Client: The target is a DUF493 domain-containing protein from the FCB group. Everything said here about structure or ranking is a computed prediction, and no assay stands behind it.
Target sequence: MQLDPNSTKDFFMIEGPSEIEYPCLWNFKIIGREEEHMRRAIAKIVGNSDYTLTFSNQSRHGKYRSLNLDMVVLDESHRLNIYEALRHHRSIQIVL
Starting binder: DDLIELLDFAVEEAAKDEENKAVYRKAVREVRDGTFRGPSPAMRKSGHEGLNALIVEAWEKLKAQ

Backbone model:
């Protein structure tokens, strides 16, 4: 017995705005090899905007570490621009 | 081996609950062992598309070696 076979798709119109309301505080979790290199890269990418950058964790054998970047994102384009700049920087392996 | 440490770390950093962690830990083990067959139904249900994409990308890189 199907719960809601045909009417579920019509309900997307009753959802509020996108699940993200801007401006908002956003957390990027950033993984890389060298913390000081990562911190410099992040500072360059974010610039003089207010942000917090805190150490989070280290991988099992210490080859990788993660930082939490918390910053206000103004709209979706701003968030995606920061995300794309971070993930393409050579000092950053992964942005979650 | 460096790639596997990165994947394991990313799973621990991204997954919020133990059930999702178990799903992703298994996926990473399968990538290492060469038995991975693409995202499982459980991985798709989790909704963590970024982590799913990362694991698939790593799998493809390891196959190319």
């Amino acid at each position: 017995m199907q719960l809601d076979p045909n009417s579920t798709k019509d309900f997307f119109m009753i959802e509020g705005p996108s699940e993200i309301e801007y401006p908002c505080l956003w957390n990027f979790k950033i993984i890389g090899r060298e913390e000081e290199h990562m911190r410099r890269a992040i500072a360059k990418i974010v610039g003089n905007s207010d942000y917090t950058l805190t150490f989070s964790n280290q991988s099992r054998h210490g080859k990788y570490r993660s930082l939490n970047l918390d910053m206000v994102v103004l709209d979706e384009s701003h968030r995606l621009n920061i995300y794309e700049a971070l993930r393409h920087h050579r000092s950053i392996q992964i942005v979650l | 081996d460096d790639l596997i440490e990165l994947l394991d770390f990313a799973v621990e950093e991204a997954a919020k609950d133990e059930e999702n962690k178990a799903v992703y830990r298994k996926a990473v083990r399968e990538v290492r062992d060469g038995t991975f067959r693409g995202p499982s139904p459980a991985m798709r249900k989790s909704g963590h598309e970024g982590l799913n994409a990362l694991i698939v990308e790593a799998w493809e890189k390891l196959k190319a070696q």
Take the starting binder as the first template. What does the candidate F9->L/A14->P do?

Consultant: It ranks lower, so the template stays. Both residues sit on the binder's helix 1. F9 lies across target residues I31, N57, Q58, S59, Y64, R65 and S66; L9 keeps most of that patch but loses S66. A14 touches target L96, and P14 loses that contact. The backbone hydrogen bond from binder D2 to target Y64 goes too. Proline fits poorly inside a helix, which may contribute, but the two swaps aren't separated.

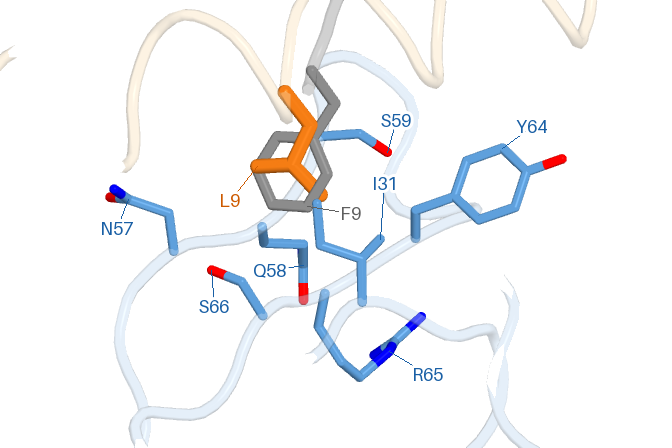
Close-up of F9->L, with the old side chain in gray, the new one in orange and target residues I31, N57, Q58, S59, Y64, R65 and S66 in blue. Here and below, any dashes link polar atoms that lie close in one sampled model; the text counts only contacts that most of the models share.

Client: Now helix 4. How does L54->F fare?

Consultant: It ranks level with the template, which is kept. L54 rests against target I94, and F54 does the same. Binder E5 also gains a salt bridge with target K63, without any visible benefit to the ranking. Both side chains are large and nonpolar, which probably explains why so little changes.

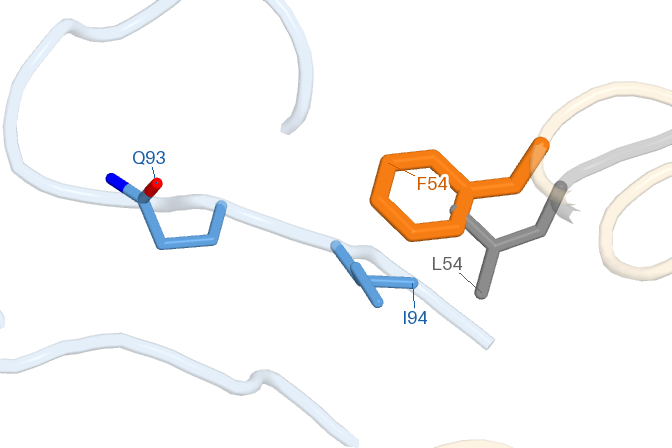
Close-up of L54->F beside target residues Q93 and I94.

Client: What about two tyrosines on helix 1, E5->Y/E13->Y?

Consultant: This candidate ranks lower and is dropped. In the template, E5 reaches S59, H61, K63 and Y64 on the target, with hydrogen bonds to S59 and to the backbone of H61 and K63. E13 forms a salt bridge with target K29 and hydrogen bonds with S56, N57 and S66. The predicted placement of the new version is too uncertain to read its contacts. One likely cost is the loss of E13's negative charge opposite K29, though the pair can't be split.

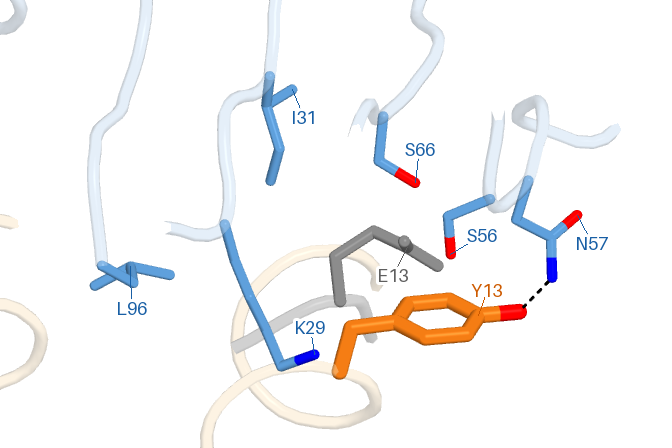
Close-up of E13->Y near target residues K29, I31, S56, N57, S66 and L96.

Client: And L6->F/F9->T, also on helix 1?

Consultant: It ranks far lower, so the template stands. L6 touches target Y64, Q93 and I94, while F9 covers the broad patch from I31 to S66 described earlier. No reliable placement emerges for the candidate, so its contacts stay unknown. Threonine is smaller and more polar than phenylalanine, and probably covers that patch poorly. What L6->F contributes can't be told from this pair.

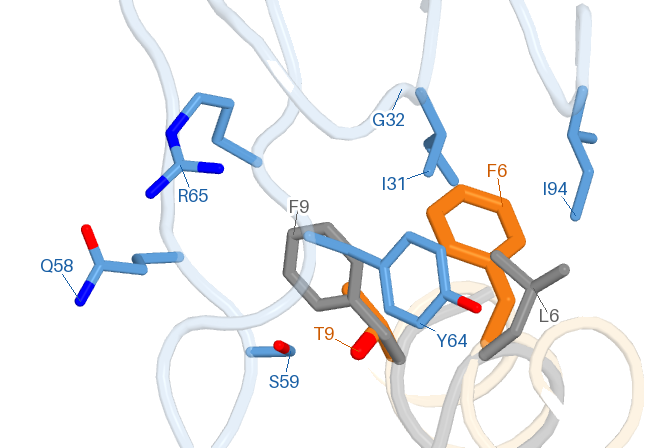
Close-up of L6->F/F9->T, laid onto the earlier design's pose, with target residues I31, G32, Q58, S59, Y64, R65 and I94.

Client: What happens with D2->Q/E13->K?

Consultant: The ranking is lower, and neither swap is carried forward. D2, near the start of helix 1, forms a salt bridge with target K63, and its backbone hydrogen-bonds to Y64. E13 pairs with target K29. The new pose is again too uncertain to interpret. Lysine at 13 would set positive charge against positive charge at K29, a plausible reason for the drop, while glutamine at 2 gives up a charge as well.

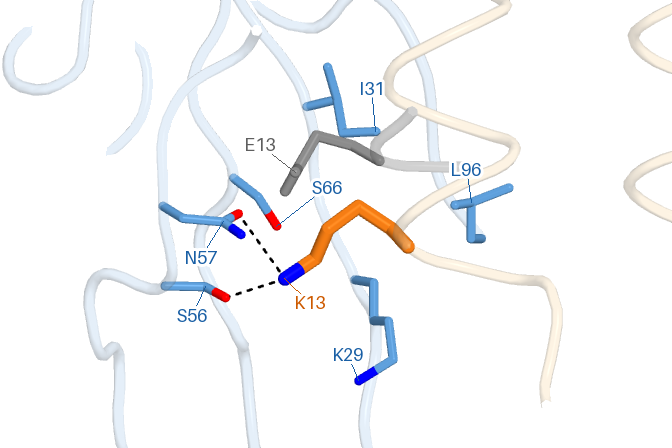
Close-up of E13->K near target residues K29, I31, S56, N57, S66 and L96.

Client: Suppose helix 1 takes D2->L/A10->W instead?

Consultant: That ranks lower too, and the template is unchanged. L2 touches target R33, K63 and Y64 and keeps the backbone hydrogen bond to Y64, but the salt bridge with K63 is gone. A10 only grazes I31, I94 and L96; W10 makes fuller contact with I94 and L96. Meanwhile E13 loses its hydrogen bond to S56. The extra nonpolar contact evidently doesn't make up for the losses, and the missing charge at position 2 may be one of them.

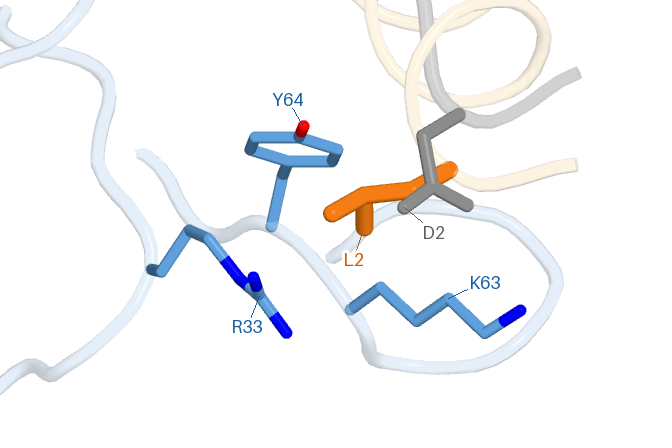
Close-up of D2->L beside target residues R33, K63 and Y64.

Client: E5->Q is a single swap. What does it do?

Consultant: It ranks about level, so the template is retained. E5's hydrogen bonds to S59 and to the backbone of H61 and K63 disappear, and Q5 merely brushes target H61. On contacts alone a drop would seem natural, and they don't explain why none appears. The prediction seems to lean less on this position than its many contacts suggest.

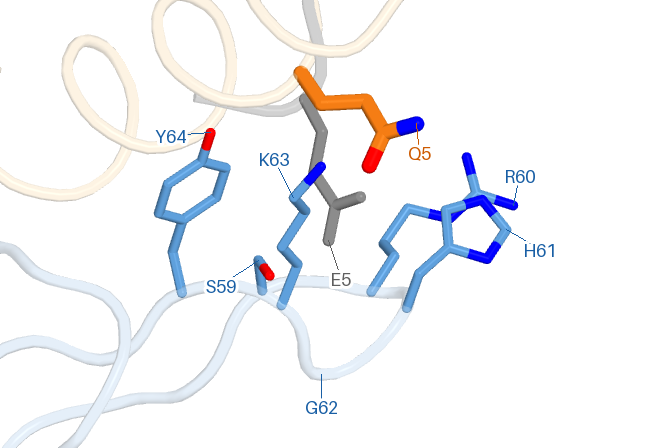
Close-up of E5->Q near target residues S59, R60, H61, G62, K63 and Y64.

Client: How about D2->Y/F9->D?

Consultant: Far lower, and the template holds. D2 gives up the charge that pairs with target K63, and F9 gives up the ring lying over I31, Y64 and their neighbors. The modelled placement isn't dependable enough to show what replaces them. A small, charged aspartate is a poor stand-in for a large nonpolar side chain, which probably hurts here, although D2->Y may add to the loss.

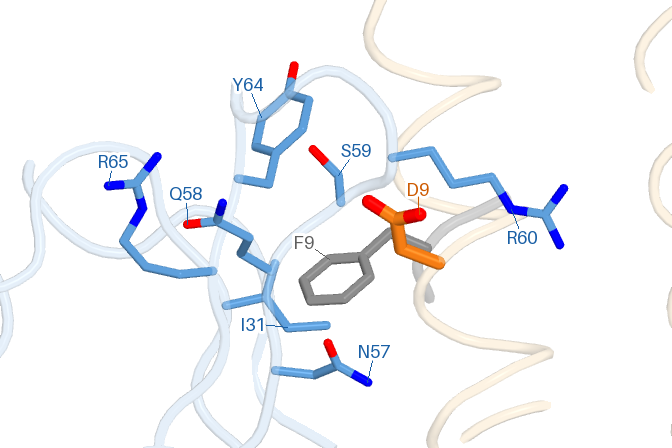
Close-up of F9->D with target residues I31, N57, Q58, S59, R60, Y64 and R65.

Client: Back on helix 4, what does L54->A do?

Consultant: It ranks higher and becomes the new template. A54 still touches target I94, but the whole pose shifts. Three contacts appear elsewhere: E5 forms a salt bridge with target K63, L51 meets L96, and E57 forms a salt bridge with R87. The smaller side chain may allow the helix to settle differently against the target.

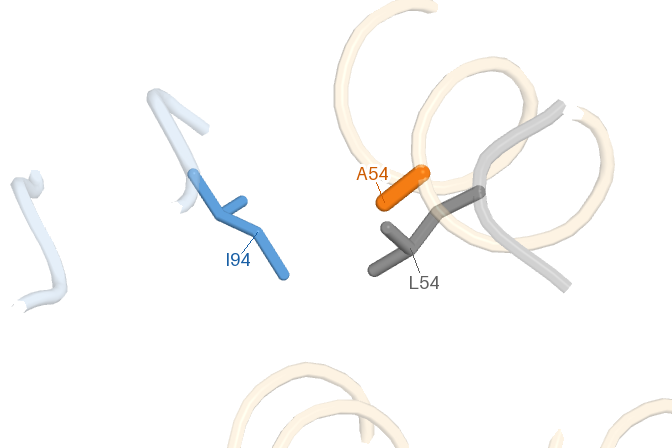
Close-up of L54->A beside target residue I94.

Client: With A54 in place, what about E49->D, near the start of helix 4?

Consultant: The candidate ranks about the same, so the template remains. Neither E49 nor D49 holds a steady contact with the target, though the pose moves somewhat. The swap also preserves the negative charge, so a small effect is unsurprising.

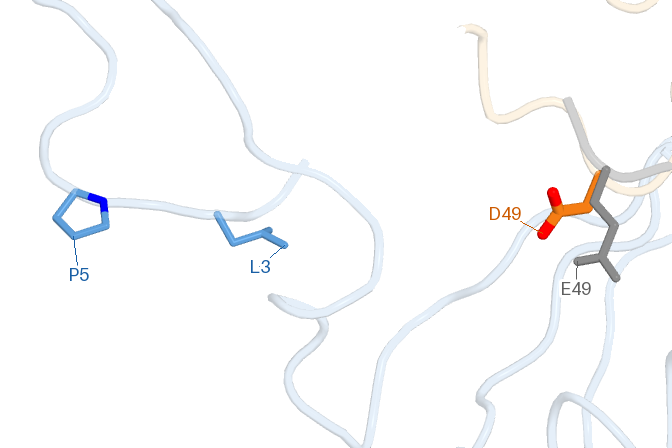
Close-up of E49->D, with target residues L3 and P5 shown.

Client: Next, E5->R/A10->E on helix 1?

Consultant: It ranks far lower and is discarded. In this template E5 forms a salt bridge with target K63 and hydrogen bonds with S59 and the backbone of H61, while A10 lies close to I31, I94 and L96. The candidate has no trustworthy pose. A charged glutamate facing those three nonpolar residues is a likely problem, but the pair leaves the share of E5->R open.

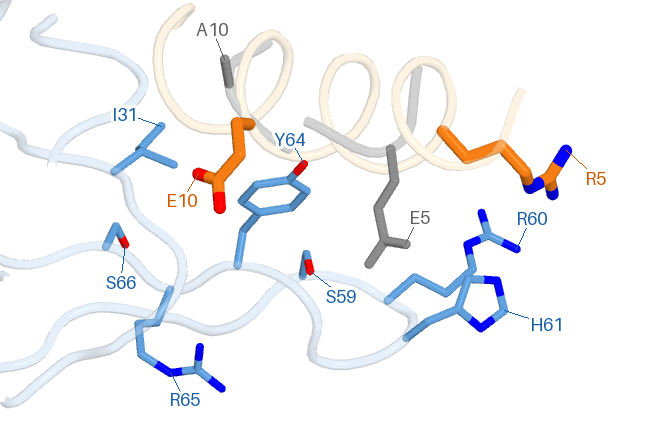
Close-up of E5->R/A10->E, laid onto the earlier design's pose, with target residues I31, S59, R60, H61, Y64, R65 and S66.

Client: And G47->A/E57->Y?

Consultant: This one ranks lower, and the template is kept. G47, in the loop before helix 4, has no steady target contact before or after. E57, on helix 4, loses its salt bridge with target R87, and Y57 finds no steady contact in its place. The pose shifts as well. Tyrosine carries no negative charge to offer R87, which may account for part of the drop.

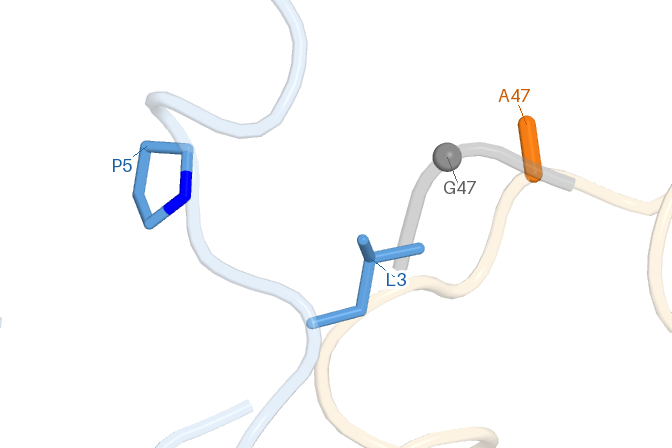
Close-up of G47->A, with target residues L3 and P5 shown.

Client: What does G50->A/K63->R do, with both swaps on the binder's helix 4?

Consultant: It ranks higher, and both swaps enter the template. G50 has only slight contact with target Y83, V95 and L96; A50 makes a firmer one with L96. The binder's own residue 63 touches nothing on the target, either as lysine or as arginine. The pose shifts too. Alanine's small nonpolar side chain plausibly helps beside L96, but the two swaps were never tested apart.

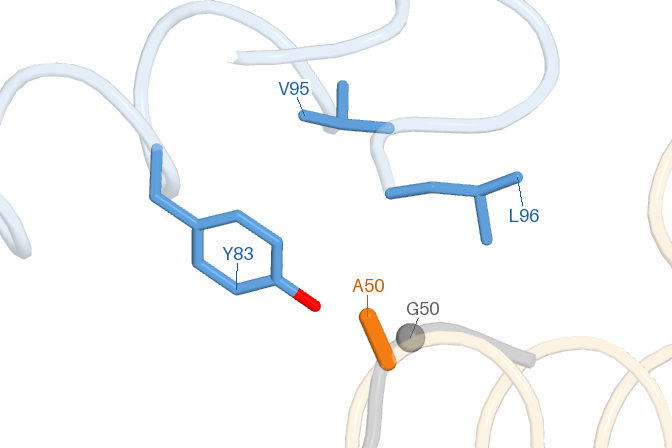
Close-up of G50->A near target residues Y83, V95 and L96.

Client: Then A15->V/A53->L?

Consultant: Far higher, and both swaps join the template. Residue 15, in the loop after helix 1, has no steady target contact as alanine or as valine. On helix 4, A53 has none either, while L53 comes lightly against target Y83 and R87. Those modest contacts don't explain so large a gain, and the swaps' separate shares are unknown.

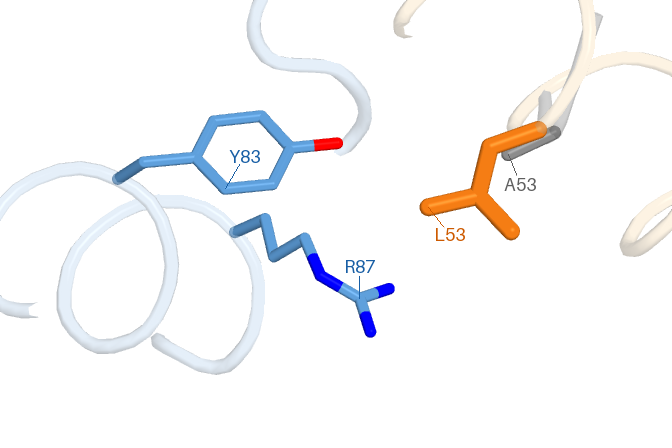
Close-up of A53->L beside target residues Y83 and R87.

Client: A10 only grazes the target. Does A10->L change the ranking?

Consultant: It ranks far lower, and the template stays. L10 does make fuller contact with I31, I94 and L96, yet the pose shifts around it. E5 gains hydrogen bonds to the backbone of target G62 and K63, but E13 loses its hydrogen bond to S56 and its contact with N57, and A50 loses Y83. Leucine is probably too bulky for this spot, and since the swap stands alone, the drop belongs to it.

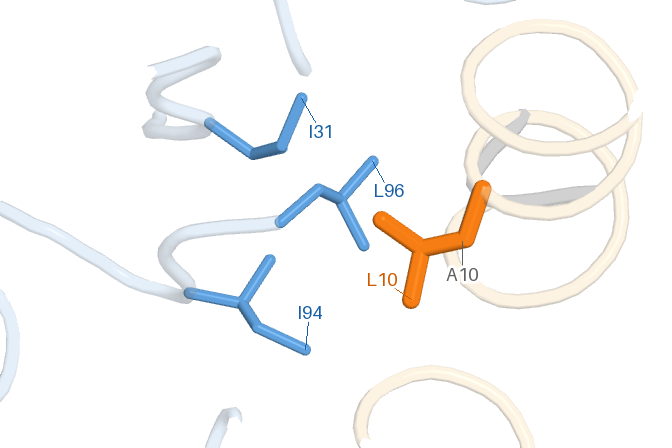
Close-up of A10->L, with the old binder laid onto the new pose, beside target residues I31, I94 and L96.

Client: On helix 4, what about A50->G/A54->L?

Consultant: Far lower again; the template keeps both alanines. A50 touches target Y83 and L96, and G50 has no steady contact. L54 still meets I94. As the pose shifts, E5 gains a hydrogen bond to the backbone of target K63, but E13 loses N57, L51 loses L96, and the E57 salt bridge with R87 breaks. Glycine has no side chain to offer Y83 or L96, a possible part of the loss, but this pair doesn't assign blame.

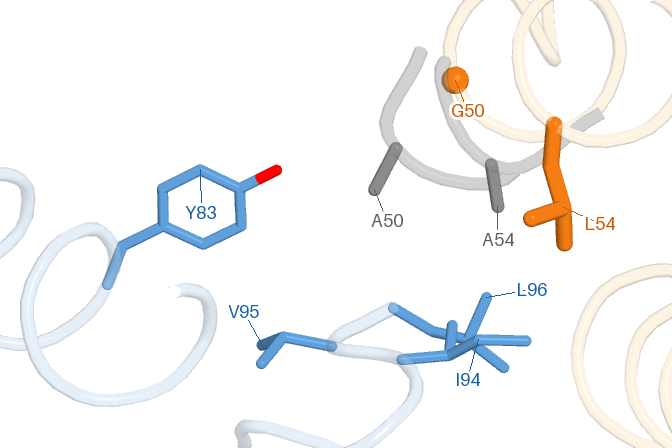
Close-up of A50->G/A54->L near target residues Y83, I94, V95 and L96.

Client: And A10->K/A50->W, across helices 1 and 4?

Consultant: It ranks far lower, with no change to the template. K10 touches target I94, and W50 touches P5 and L96 but not Y83. In the shifted pose E5 bonds to the backbone of K63 and E13 reaches I31. Against that, D2's backbone bond to Y64, L6's contact with Q93 and E13's bond to S56 are lost, and binder R32 ends up near target R60, where like charges should repel. Both new side chains are much larger than alanine, which may force the shift.

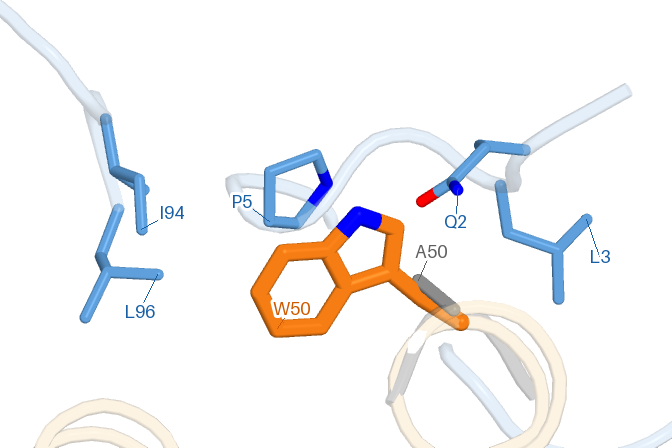
Close-up of A50->W, with the old binder laid onto the new pose, and target residues Q2, L3, P5, I94 and L96.

Client: What does L51->A/L53->F do on helix 4?

Consultant: It falls far lower, so both leucines stay. L51 sits against target L96, and A51 only skims it. L53 has light contact with Y83 and R87; F53 keeps just R87. Elsewhere, E13 loses N57 and A50 loses Y83. Alanine offers L96 less nonpolar surface, a reasonable partial explanation, with the effect of F53 unresolved.

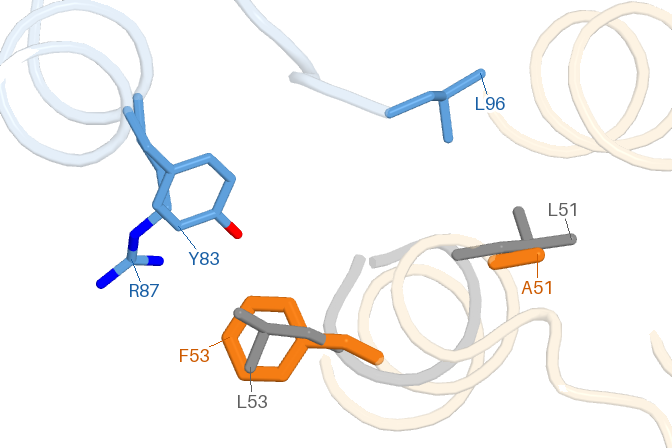
Close-up of L51->A/L53->F near target residues Y83, R87 and L96.

Client: And E5->K/L53->V?

Consultant: The two rank about level, and the template is retained. E5 has hydrogen bonds with target S59 and H61 and touches K63 and Y64; K5 touches only H61. V53 keeps the light contact with Y83 and R87. A10 now meets I94 and E13 meets I31, while D2 loses a salt bridge with R33. The contacts don't settle why the ranking holds, though E5->Q was tolerated too.

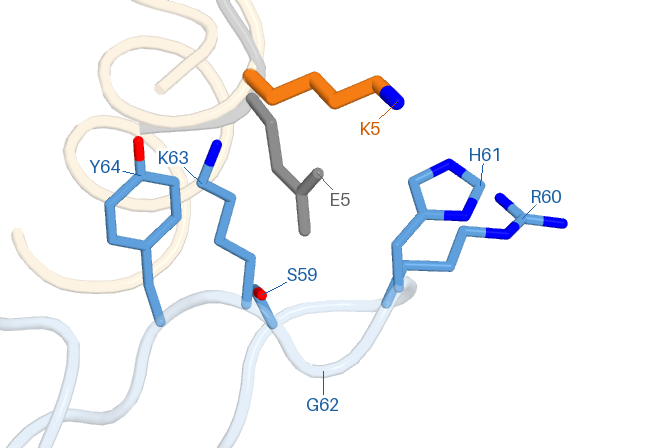
Close-up of E5->K near target residues S59, R60, H61, G62, K63 and Y64.

Client: Which design ranks best overall, and what does this target want from a binder?

Consultant: The best is the template set by A15->V/A53->L, which also carries L54->A and G50->A/K63->R. It ranks far higher than the starting binder.
Best design: DDLIELLDFAVEEAVKDEENKAVYRKAVREVRDGTFRGPSPAMRKSGHEALNLAIVEAWEKLRAQ

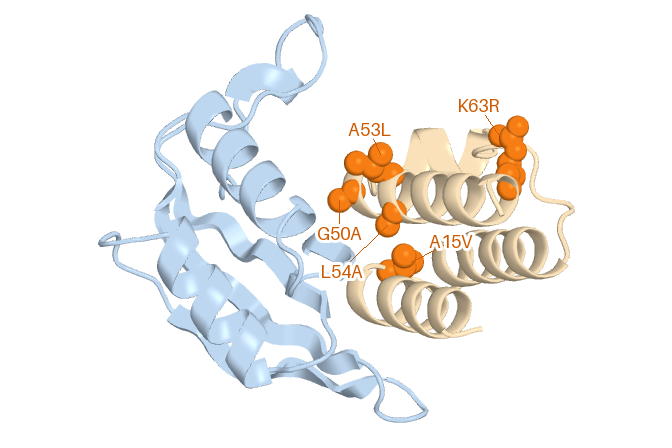
The whole final complex, with the target in pale blue, the binder in pale orange and the side chains that differ from the start as orange spheres.

Consultant: On helix 1, the predictions favor a large aromatic at 9, over the patch from I31 to S66. Leucine, threonine and aspartate there all came in candidates that ranked lower, though always with a second swap. They also favor acids at 2 and 13, facing target K63 and K29, with the same caveat. Position 10 wants a small residue: leucine alone ranks far lower, and tryptophan, glutamate and lysine appear only in losing pairs. Position 5 is more forgiving, since glutamine costs nothing, and lysine ranks level alongside V53. Tyrosine and arginine there came only in losing pairs.

On helix 4, alanine at 54 is favored over leucine beside I94, and phenylalanine did no better than leucine. Alanine at 50 and leucine at 51 suit the nonpolar surface around L96, and glutamate at 57 suits R87, but the evidence for these three comes from paired swaps. Leucine or valine at 53 both appear acceptable.

What to avoid, then, is bulk or charge at 10, polar residues at 9, and positive charge at 13 opposite K29. More contact is not a reliable guide by itself: L10 touches more of the target and still ranks far lower.